Nanobody substitutions against an Aspergillaceae DJ-1/PfpI domain-containing protein

Target sequence: MAIKQSALVLIYPNFNSLETTGPLEVFFNTGISATIAAATDLTTSQENVTLQRAISLDDAQAHLSDYDILVVPGSRSRNILPYLPQPPQPPQPIQTLSPPADSTDGDNDDTEHAFSALLDLIETFASLPPRPGTTERAILSGTLGAYLLGAAGVLDGRVATTHRLVLGTLRQVCADAQRGRQPTGCRGTEVVPRSYSAKETRWYVDAGCNEAGVRVFTVCGPSAVIDATLYLMSLWRGRLVAEEAAMFLGHTWREI

Starting nanobody, numbered sequentially along the chain: EVQLVESGGGLVKPGGSLRLSCAASGFTVSNYVMFWFRQAPGKEREFVSAIAQRGSTLYADSVKGRFTISRDNAKNSLYLQMNSLRAEDTAVYYCVTKMHYYDVWRYYWGQGTLVTVSS

The predicted pose of the binder on its target:
């Protein structure tokens, strides 16, 4: 009997709705069950859509090995970058003003806690071997969801893309995250633009499945998540299944 | 050089407890996902537990509620507390990490420590 495949979809405050629901629609039409996880019962997207979670992030972590696909939607840079781990700081002068005993921003602490949990989920998922009877797991990143993958170390040694205006920022996120890891010898992330020559235009990057057993997709823009998801379904469910899903969606599948 | 050295295995009766240790060198355990795997005689290696960089944990269904993974960052060490041991827990237990090094993702394995659960 074939093992049922399932997807875990992470959402967080100000997530991109299209990068969440686009994959969900493809999964619905290709026979993949999907579960939405979040830190709170209700989460509102940057487009002002509110979704109710199916499970908590703690429950997702506890059952993480049950999933074959992880979907990491993006957001705008200002909604992600402040919550990523900081690189090591130079020593501060001993004589500083007293610690802000009153620096208790509860909203900021709750958001930082949620992003810490997201990074753990992403890192752990990317490090798990495939489930028995399968050959790989996959991560589908929204456009700026690549920031979260980079911060979790998932993009080390891989080719990745993101929105053309933030390629440099993604390079910095990946470099900062890698600088904190030892031992040395690890190659960085090769961040590429939407690649095009006279012969091709690329909407997403399939970084491939290597010895780690996880395949990683990053995309140049929000709608390209649909194309990356269809491509993944063509690999796992067959080309005809993916083509039929694209047809039902009325979507012209951009395969590169 | 990355090294993982397990200890704490031994013979224990069903229902008993053991604590496994893994001393790591050549890297900082708190910067990586750390794993325990096990391999029973004649069987494939299987996942037991993981602890992520920021402390989140994951357990195989067969050990949930009985085993606890932890680490001590000051000692650069990983632990597995095993309670309510059963005969099916008999295996060589391995401390494992996965990292990107020399253009490949590799699992790094210790040599293992034997746990035998028998009457």
């Amino acid at each position: 009997m074939a093992i049922k495949q399932s997807a875990l979809v992470l959402i967080y405050p100000n997530f991109n709705s299209l990068e969440t629901t686009g994959p969900l629609e493809v999964f619905f039409n290709t026979g993949i069950s999907a579960t939405i996880a979040a830190a709170t019962d209700l989460t509102t997207s940057q487009e002002n859509v509110t979704l109710q979670r199916a499970i908590s992030l703690d429950d997702a972590q506890a059952h993480l090995s049950d999933y074959d696909i992880l979907v990491v939607p993006g957001s705008r840079s200002r909604n992600i970058l402040p919550y990523l781990p900081q690189p090591p700081q130079p020593p501060q002068p001993i004589q500083t003003l007293s610690p802000p005993a009153d620096s208790t921003d509860g909203d900021n602490d709750d958001t930082e806690h949620a992003f810490s949990a997201l990074l753990d989920l992403i890192e752990t998922f990317a490090s798990l071997p495939p489930r028995p009877g399968t050959t790989e797991r996959a991560i589908l990143s929204g456009t700026l969801g690549a920031y979260l993958l980079g911060a979790a170390g998932v993009l080390d040694g891989r080719v990745a893309t993101t929105h053309r205006l933030v390629l440099g920022t993604l390079r910095q996120v990946c470099a900062d995250a890698q600088r904190g890891r030892q031992p040395t010898g690890c190659r960085g992330t090769e961040v590429v633009p939407r690649s095009y020559s006279a012969k091709e235009t690329r909407w997403y990057v399939d970084a491939g499945c290597n010895e780690a057993g996880v395949r990683v997709f990053t995309v140049c823009g929000p709608s390209a998540v649909i194309d990356a998801t269809l491509y993944l379904m063509s690999l796992w469910r067959g080309r005809l299944v993916a083509e039929e899903a694209a047809m039902f969606l009325g979507h012209t599948w951009r395969e590169i | 050089e990355v090294q993982l050295v397990e200890s704490g295995g031994g013979l224990v009766k069903p229902g008993g407890s053991l604590r496994l240790s893994c001393a790591a060198s050549g890297f900082t355990v708190s910067n990586y996902v750390m794993f325990w795997f096990r391999q029973a005689p004649g069987k494939e290696r299987e996942f037991v537990s993981a602890i992520a960089q920021r402390g989140s944990t994951l357990y195989a269904d067969s050990v949930k509620g009985r085993f606890t993974i932890s680490r001590d960052n000051a000692k650069n060490s990983l632990y597995l507390q095993m309670n309510s041991l059963r005969a099916e827990d008999t295996a060589v237990y391995y401390c494992v990490t996965k990292m990107h090094y020399y253009d490949v993702w590799r699992y790094y394995w210790g040599q293992g420590t034997l746990v035998t659960v028998s009457s």

Every structure and binding outcome described here is a computational prediction, not a measurement.

1. The binder with K98F is a far stronger predicted hit than the starting design and becomes the parent. In CDR3, Lys98 hydrogen-bonds to the backbone of target Ala126 and lies against Ser127 and Ala212. Phe98 gives up that bond but adds target Asn210 and Glu211, while binder Trp105 reaches target Gly153 and the backbone of binder Tyr107 bonds to target Glu211. The site appears to suit an aromatic ring better than a charge, which is costly to shield from water.

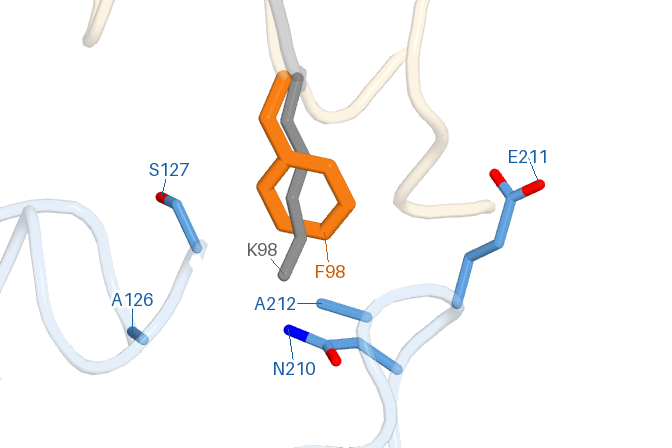
K98F, with the old side chain in gray, the new one in orange, and target Ala126, Ser127, Asn210, Glu211 and Ala212 in blue. Dashes in these pictures mark polar contacts in a single prediction; only those that persist from model to model count as bonds in the text.

2. In the Y32F/S56P variant, the modelled interaction with the target is preserved, and the parent stays. In CDR1, Phe32 still meets target Arg181 and Gln182 but lacks tyrosine's hydrogen bond to the Gln182 backbone. In CDR2, Pro56 remains against target Gln61 and Asp120 without serine's bonds to Asp120, and neighboring binder residues also lose polar contacts. New packing with target Thr124 and His63 may compensate.

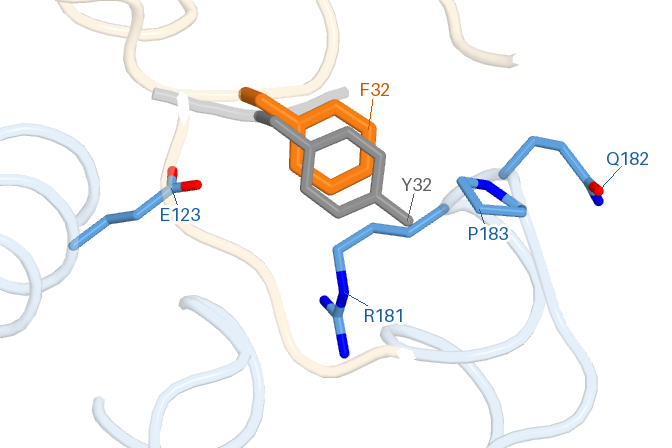
Y32F with target Glu123, Arg181, Gln182 and Pro183.

3. The Y101S/V104E variant brings no predicted gain or loss and is not carried forward. Binder Tyr101 rests on target Pro183, whereas Ser101 only grazes target Cys186. Binder position 104 makes no lasting contact as either valine or glutamate. Some nearby packing also disappears, yet neither original CDR3 side chain seems essential.

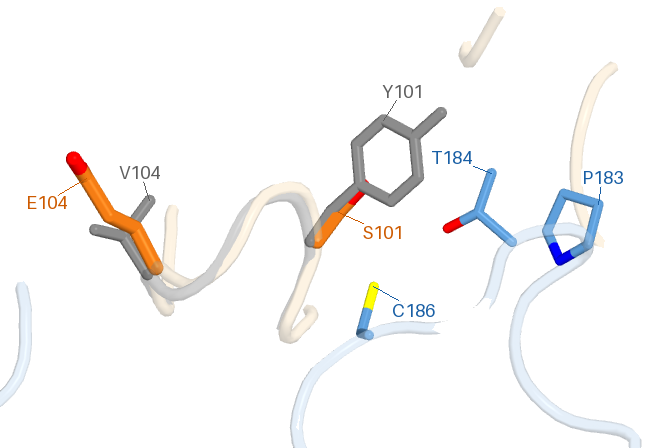
Y101S/V104E with target Pro183, Thr184 and Cys186.

4. The F98R change is predicted to hurt binding severely, so Phe98 stays. Arg98 hydrogen-bonds to target Ser127 and the Ala126 backbone, but loses the ring's contacts with Asn210 and Glu211 and brings a positive charge near target Arg158. Binder Tyr107 also loses its backbone bond to target Glu211. Together with the lysine result, this suggests that neutral packing is worth more here than hydrogen bonds from a cation.

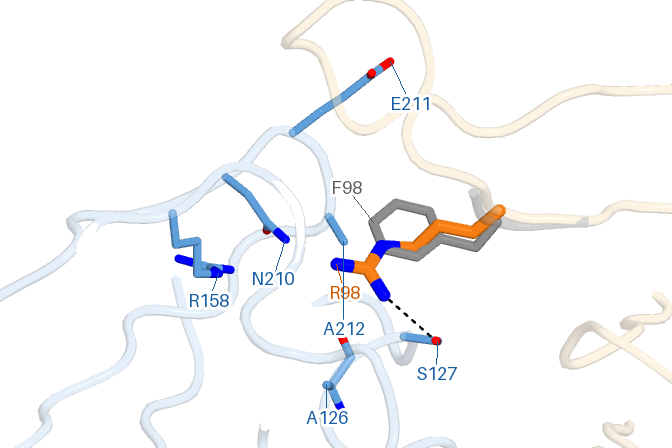
F98R with target Ala126, Ser127, Arg158, Asn210 and Glu211.

5. V33I yields a binder expected to grip the target more firmly, and it becomes the parent. Val33, in CDR1, touches Glu123 and Ser127 on a target helix. Ile33 keeps both, adds Thr124 and forms a backbone hydrogen bond to Glu123. Binder Gln53 and Leu58 gain packing on the same helix, although binder Arg54 loses its salt bridge to target Glu123. The extra carbon plausibly fills a small gap.

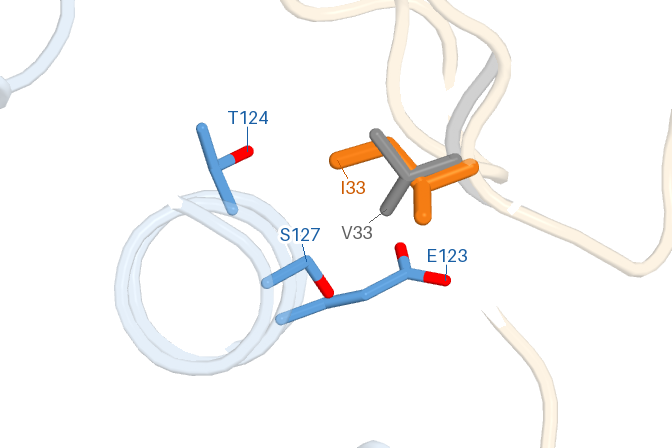
V33I with target Glu123, Thr124 and Ser127.

6. The binder with R54Y is a predicted hit comparable to the parent, which is retained. Arg54, in CDR2, lies along target Ser116, Leu119 and Asp120 and forms a salt bridge with Asp120. Tyr54 loses the bridge but keeps the packing and the backbone bond to Asp120, and also reaches target Pro85. That contact and new hydrogen bonds from binder Gln53 may offset the missing charge pair.

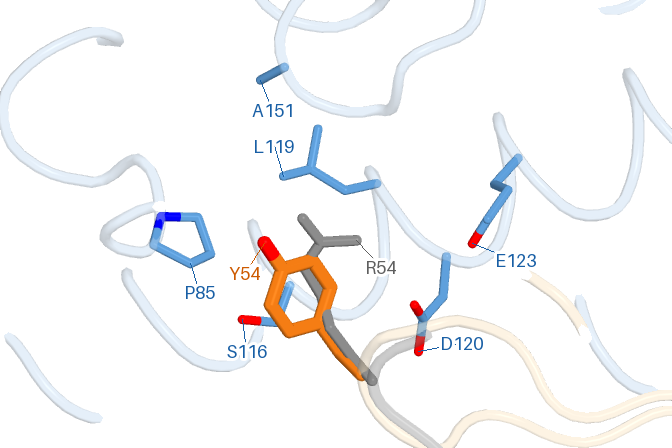
R54Y with target Pro85, Ser116, Leu119 and Asp120.

7. In the R54E variant, the computed interaction is greatly weakened, and the substitution is discarded. The binder cannot be placed reliably, so its new contacts are unknown. Because binder Arg54 pairs with target Asp120, and target Glu123 is nearby, repulsion between acidic side chains is a reasonable inference.

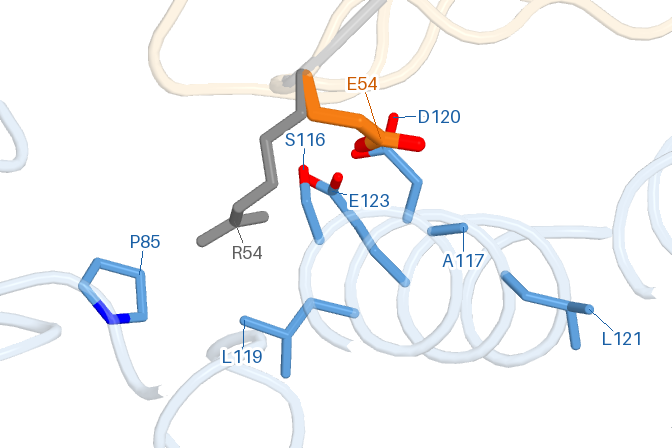
R54E laid onto the parent's pose, with target Ser116, Leu119, Asp120 and Glu123.

8. The Q53R variant offers no gain and no loss in predicted binding, so Gln53 stays in CDR2. Arg53 replaces a side-chain hydrogen bond to target Glu123 with a salt bridge and bonds to the backbone of target Ala151. However, it approaches the like charge of target Arg181, and binder Asn31 and Ile33 lose hydrogen bonds. These effects appear to cancel.

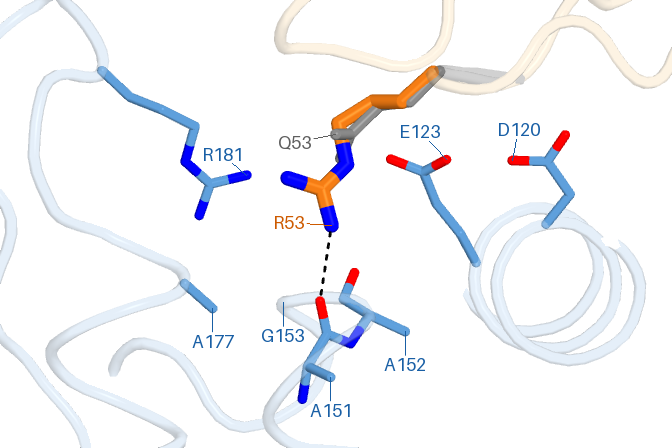
Q53R with target Glu123, Ala151 and Arg181.

9. The F35N change badly hurts modelled binding and is dropped. Phe35, in CDR1, sits against target Ser127, which the smaller, polar Asn35 scarcely reaches. Packing is also lost between binder Met99 and target Pro183, and between binder Tyr107 and target Glu211. The ring may therefore both cover the helix and support CDR3.

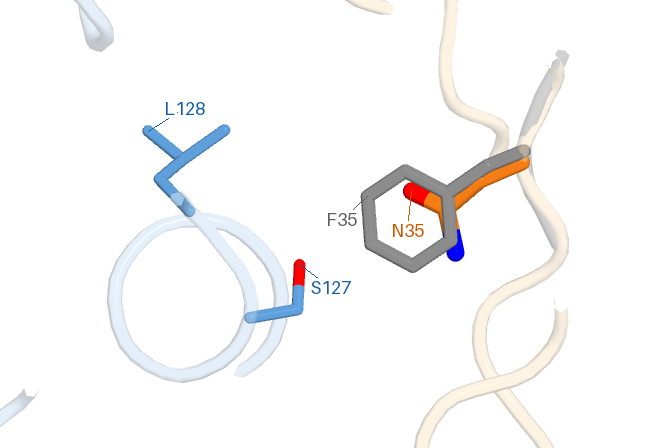
F35N with target Ser127 and Leu128.

10. I33W yields a binder predicted to grip far less firmly than the parent, so Ile33 stays. No dependable arrangement of the complex emerges to explain this. Isoleucine already fits against target Glu123, Thr124 and Ser127, and tryptophan is probably too large for a space that rewards the small step up from valine.

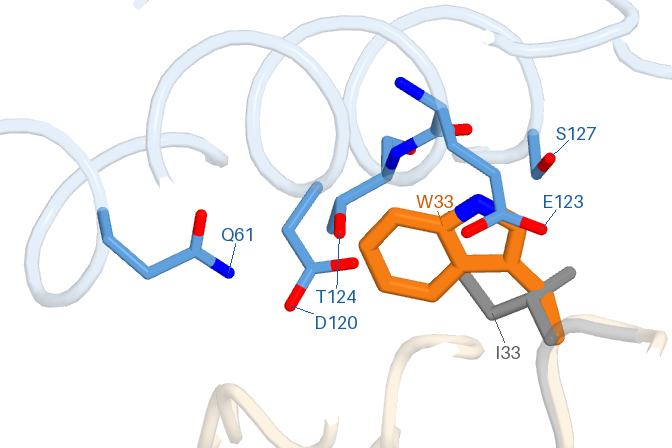
I33W laid onto the parent's pose, with target Glu123, Thr124 and Ser127.

11. The binder with Y101Q/Y102N is computed to be a comparable hit, and the parent is unchanged. Gln101 gives up tyrosine's contact with target Pro183 and only brushes Cys186, while Asn102 loses a marginal contact with target Gly185. Binder His100 also stops packing against target Cys186. Again, this stretch of CDR3 seems tolerant of polar replacements.

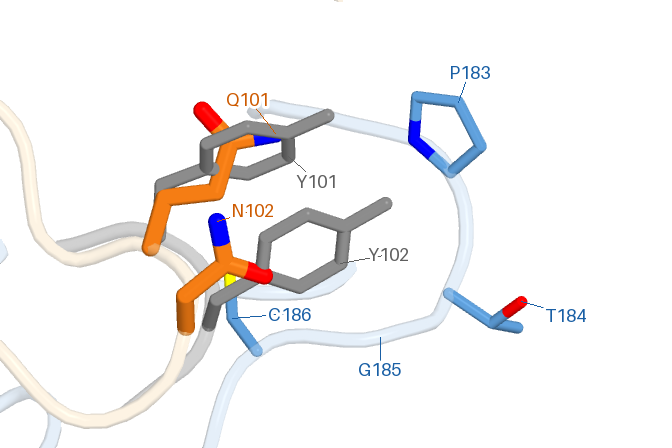
Y101Q/Y102N with target Pro183, Thr184, Gly185 and Cys186.

12. In the Y107F variant, the predicted interaction is weakened, so Tyr107 stays in CDR3. The tyrosine bonds through its hydroxyl to the backbone of target Ser127, bonds through its own backbone to target Glu211, and lies against Glu211 and Ala212. Phe107 retains only the Ala212 contact, and binder Phe37, Phe47 and Leu58 lose packing too. The hydroxyl likely helps seat the ring and the surrounding interface.

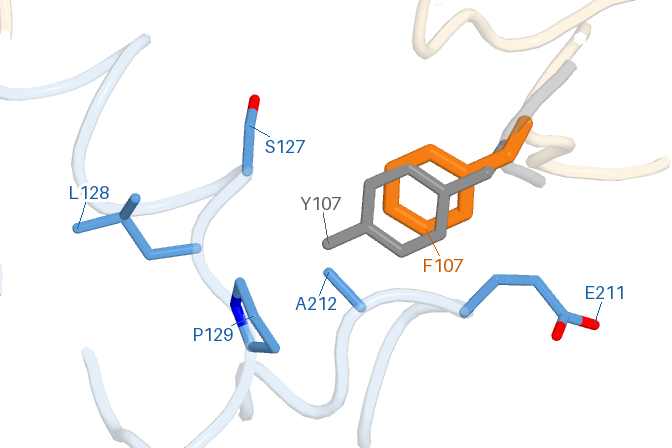
Y107F with target Ser127, Leu128, Pro129, Glu211 and Ala212.

13. The S56Y variant is one to drop, as it is expected to bind much worse. Tyr56 gains packing with target Ala117 and a hydrogen bond to His113, but loses serine's side-chain bond to Asp120. Binder Thr57 loses its bond to target Gln61, and binder Leu58 its contact with target Thr124. Since the Pro56 variant tolerates losing the Asp120 bonds, bulk that shifts CDR2 is the likelier cause.

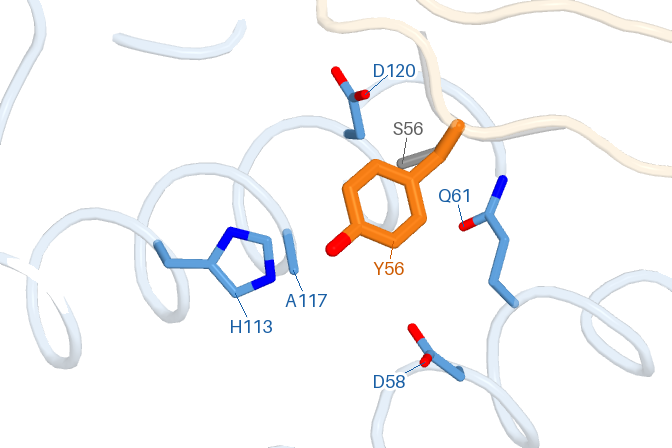
S56Y with target Gln61, His113, Ala117 and Asp120.

14. The G26V change is neutral for predicted binding and is not kept. Gly26, in CDR1, only skims target Pro183, and Val26 has no consistent target contact. The hydrogen bond from binder Asn31 to the backbone of target Gly180 disappears without evident cost. Binder position 26 appears peripheral.

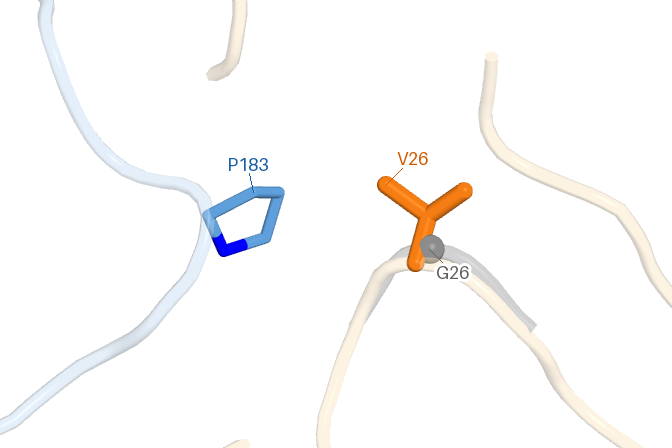
G26V with target Pro183.

15. Y107V yields a binder modelled to hold the target far less firmly, and it is discarded. Val107 loses tyrosine's hydrogen bonds and its packing with target Ala212, leaving a faint contact with Glu211. Binder Phe98 separates from target Asn210, and binder Trp105 from target Gly153 and Val154. The loss exceeds that with phenylalanine, suggesting that the ring matters as well as the hydroxyl.

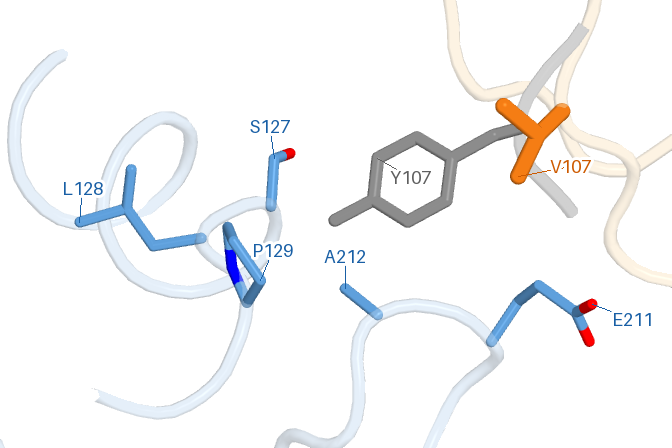
Y107V with target Ser127, Glu211 and Ala212.

16. The binder with R54Y/H100Y is a stronger predicted hit than the parent, and both substitutions are kept. Tyr54 again trades the salt bridge with target Asp120 for contact with Pro85. In CDR3, Tyr100 preserves histidine's packing with target Asp156, Gly157, Cys186 and Arg187 and adds a hydrogen bond to the Arg187 backbone. Binder Phe27 and Asn31 gain contacts with target Gln182 and Arg181, respectively. R54Y alone is neutral on this parent, which points to H100Y, although its benefit could depend on Tyr54.

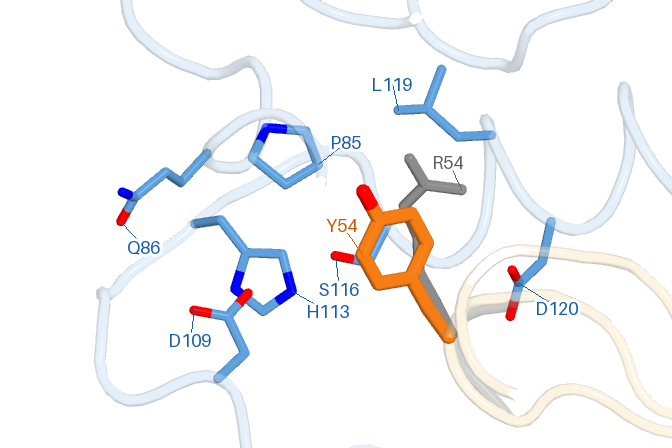
R54Y, with the previous binder laid onto the new pose, beside target Pro85, Ser116, Leu119 and Asp120.

The best design overall carries V33I/R54Y/K98F/H100Y and is predicted to bind far better than the starting nanobody, with a confidently modelled interface.

Final sequence: EVQLVESGGGLVKPGGSLRLSCAASGFTVSNYIMFWFRQAPGKEREFVSAIAQYGSTLYADSVKGRFTISRDNAKNSLYLQMNSLRAEDTAVYYCVTFMYYYDVWRYYWGQGTLVTVSS

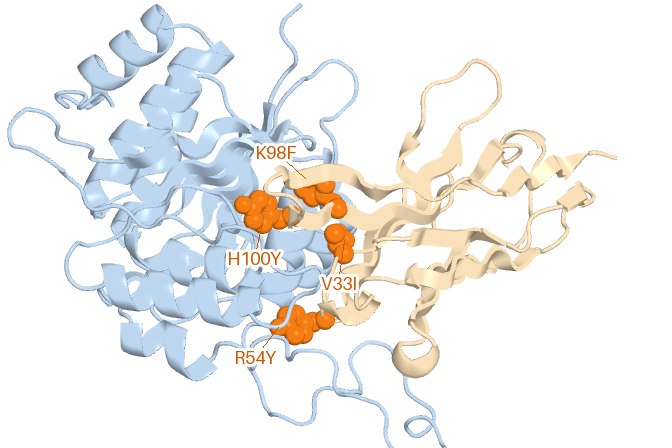
The final complex, with the target in pale blue, the binder in pale orange and side chains that differ from the start as orange spheres.

The predictions favor a binder that covers the target's helical surface from Ser116 to Ser127 and reaches the adjoining loops with aromatic side chains. Around target Ser127 and Asn210 to Ala212, they favor phenylalanine at binder positions 35 and 98 and tyrosine at 107, where both ring and hydroxyl appear to count. Binder position 33 does best with the medium-sized, nonpolar isoleucine. Binder Tyr100, tested only alongside Tyr54, is favored against the target loops bearing Asp156 and Arg187.

Near the target's acidic Asp120 and Glu123, the models accept glutamine or arginine at binder position 53, arginine or tyrosine at 54, and a compact residue at 56. Binder positions 26, 101, 102 and 104 tolerate the substitutions tried without benefiting from them. The predictions disfavor a positive charge at binder position 98, a negative charge at 54, bulky aromatics at 33 or 56, and loss of the ring at 35 or 107.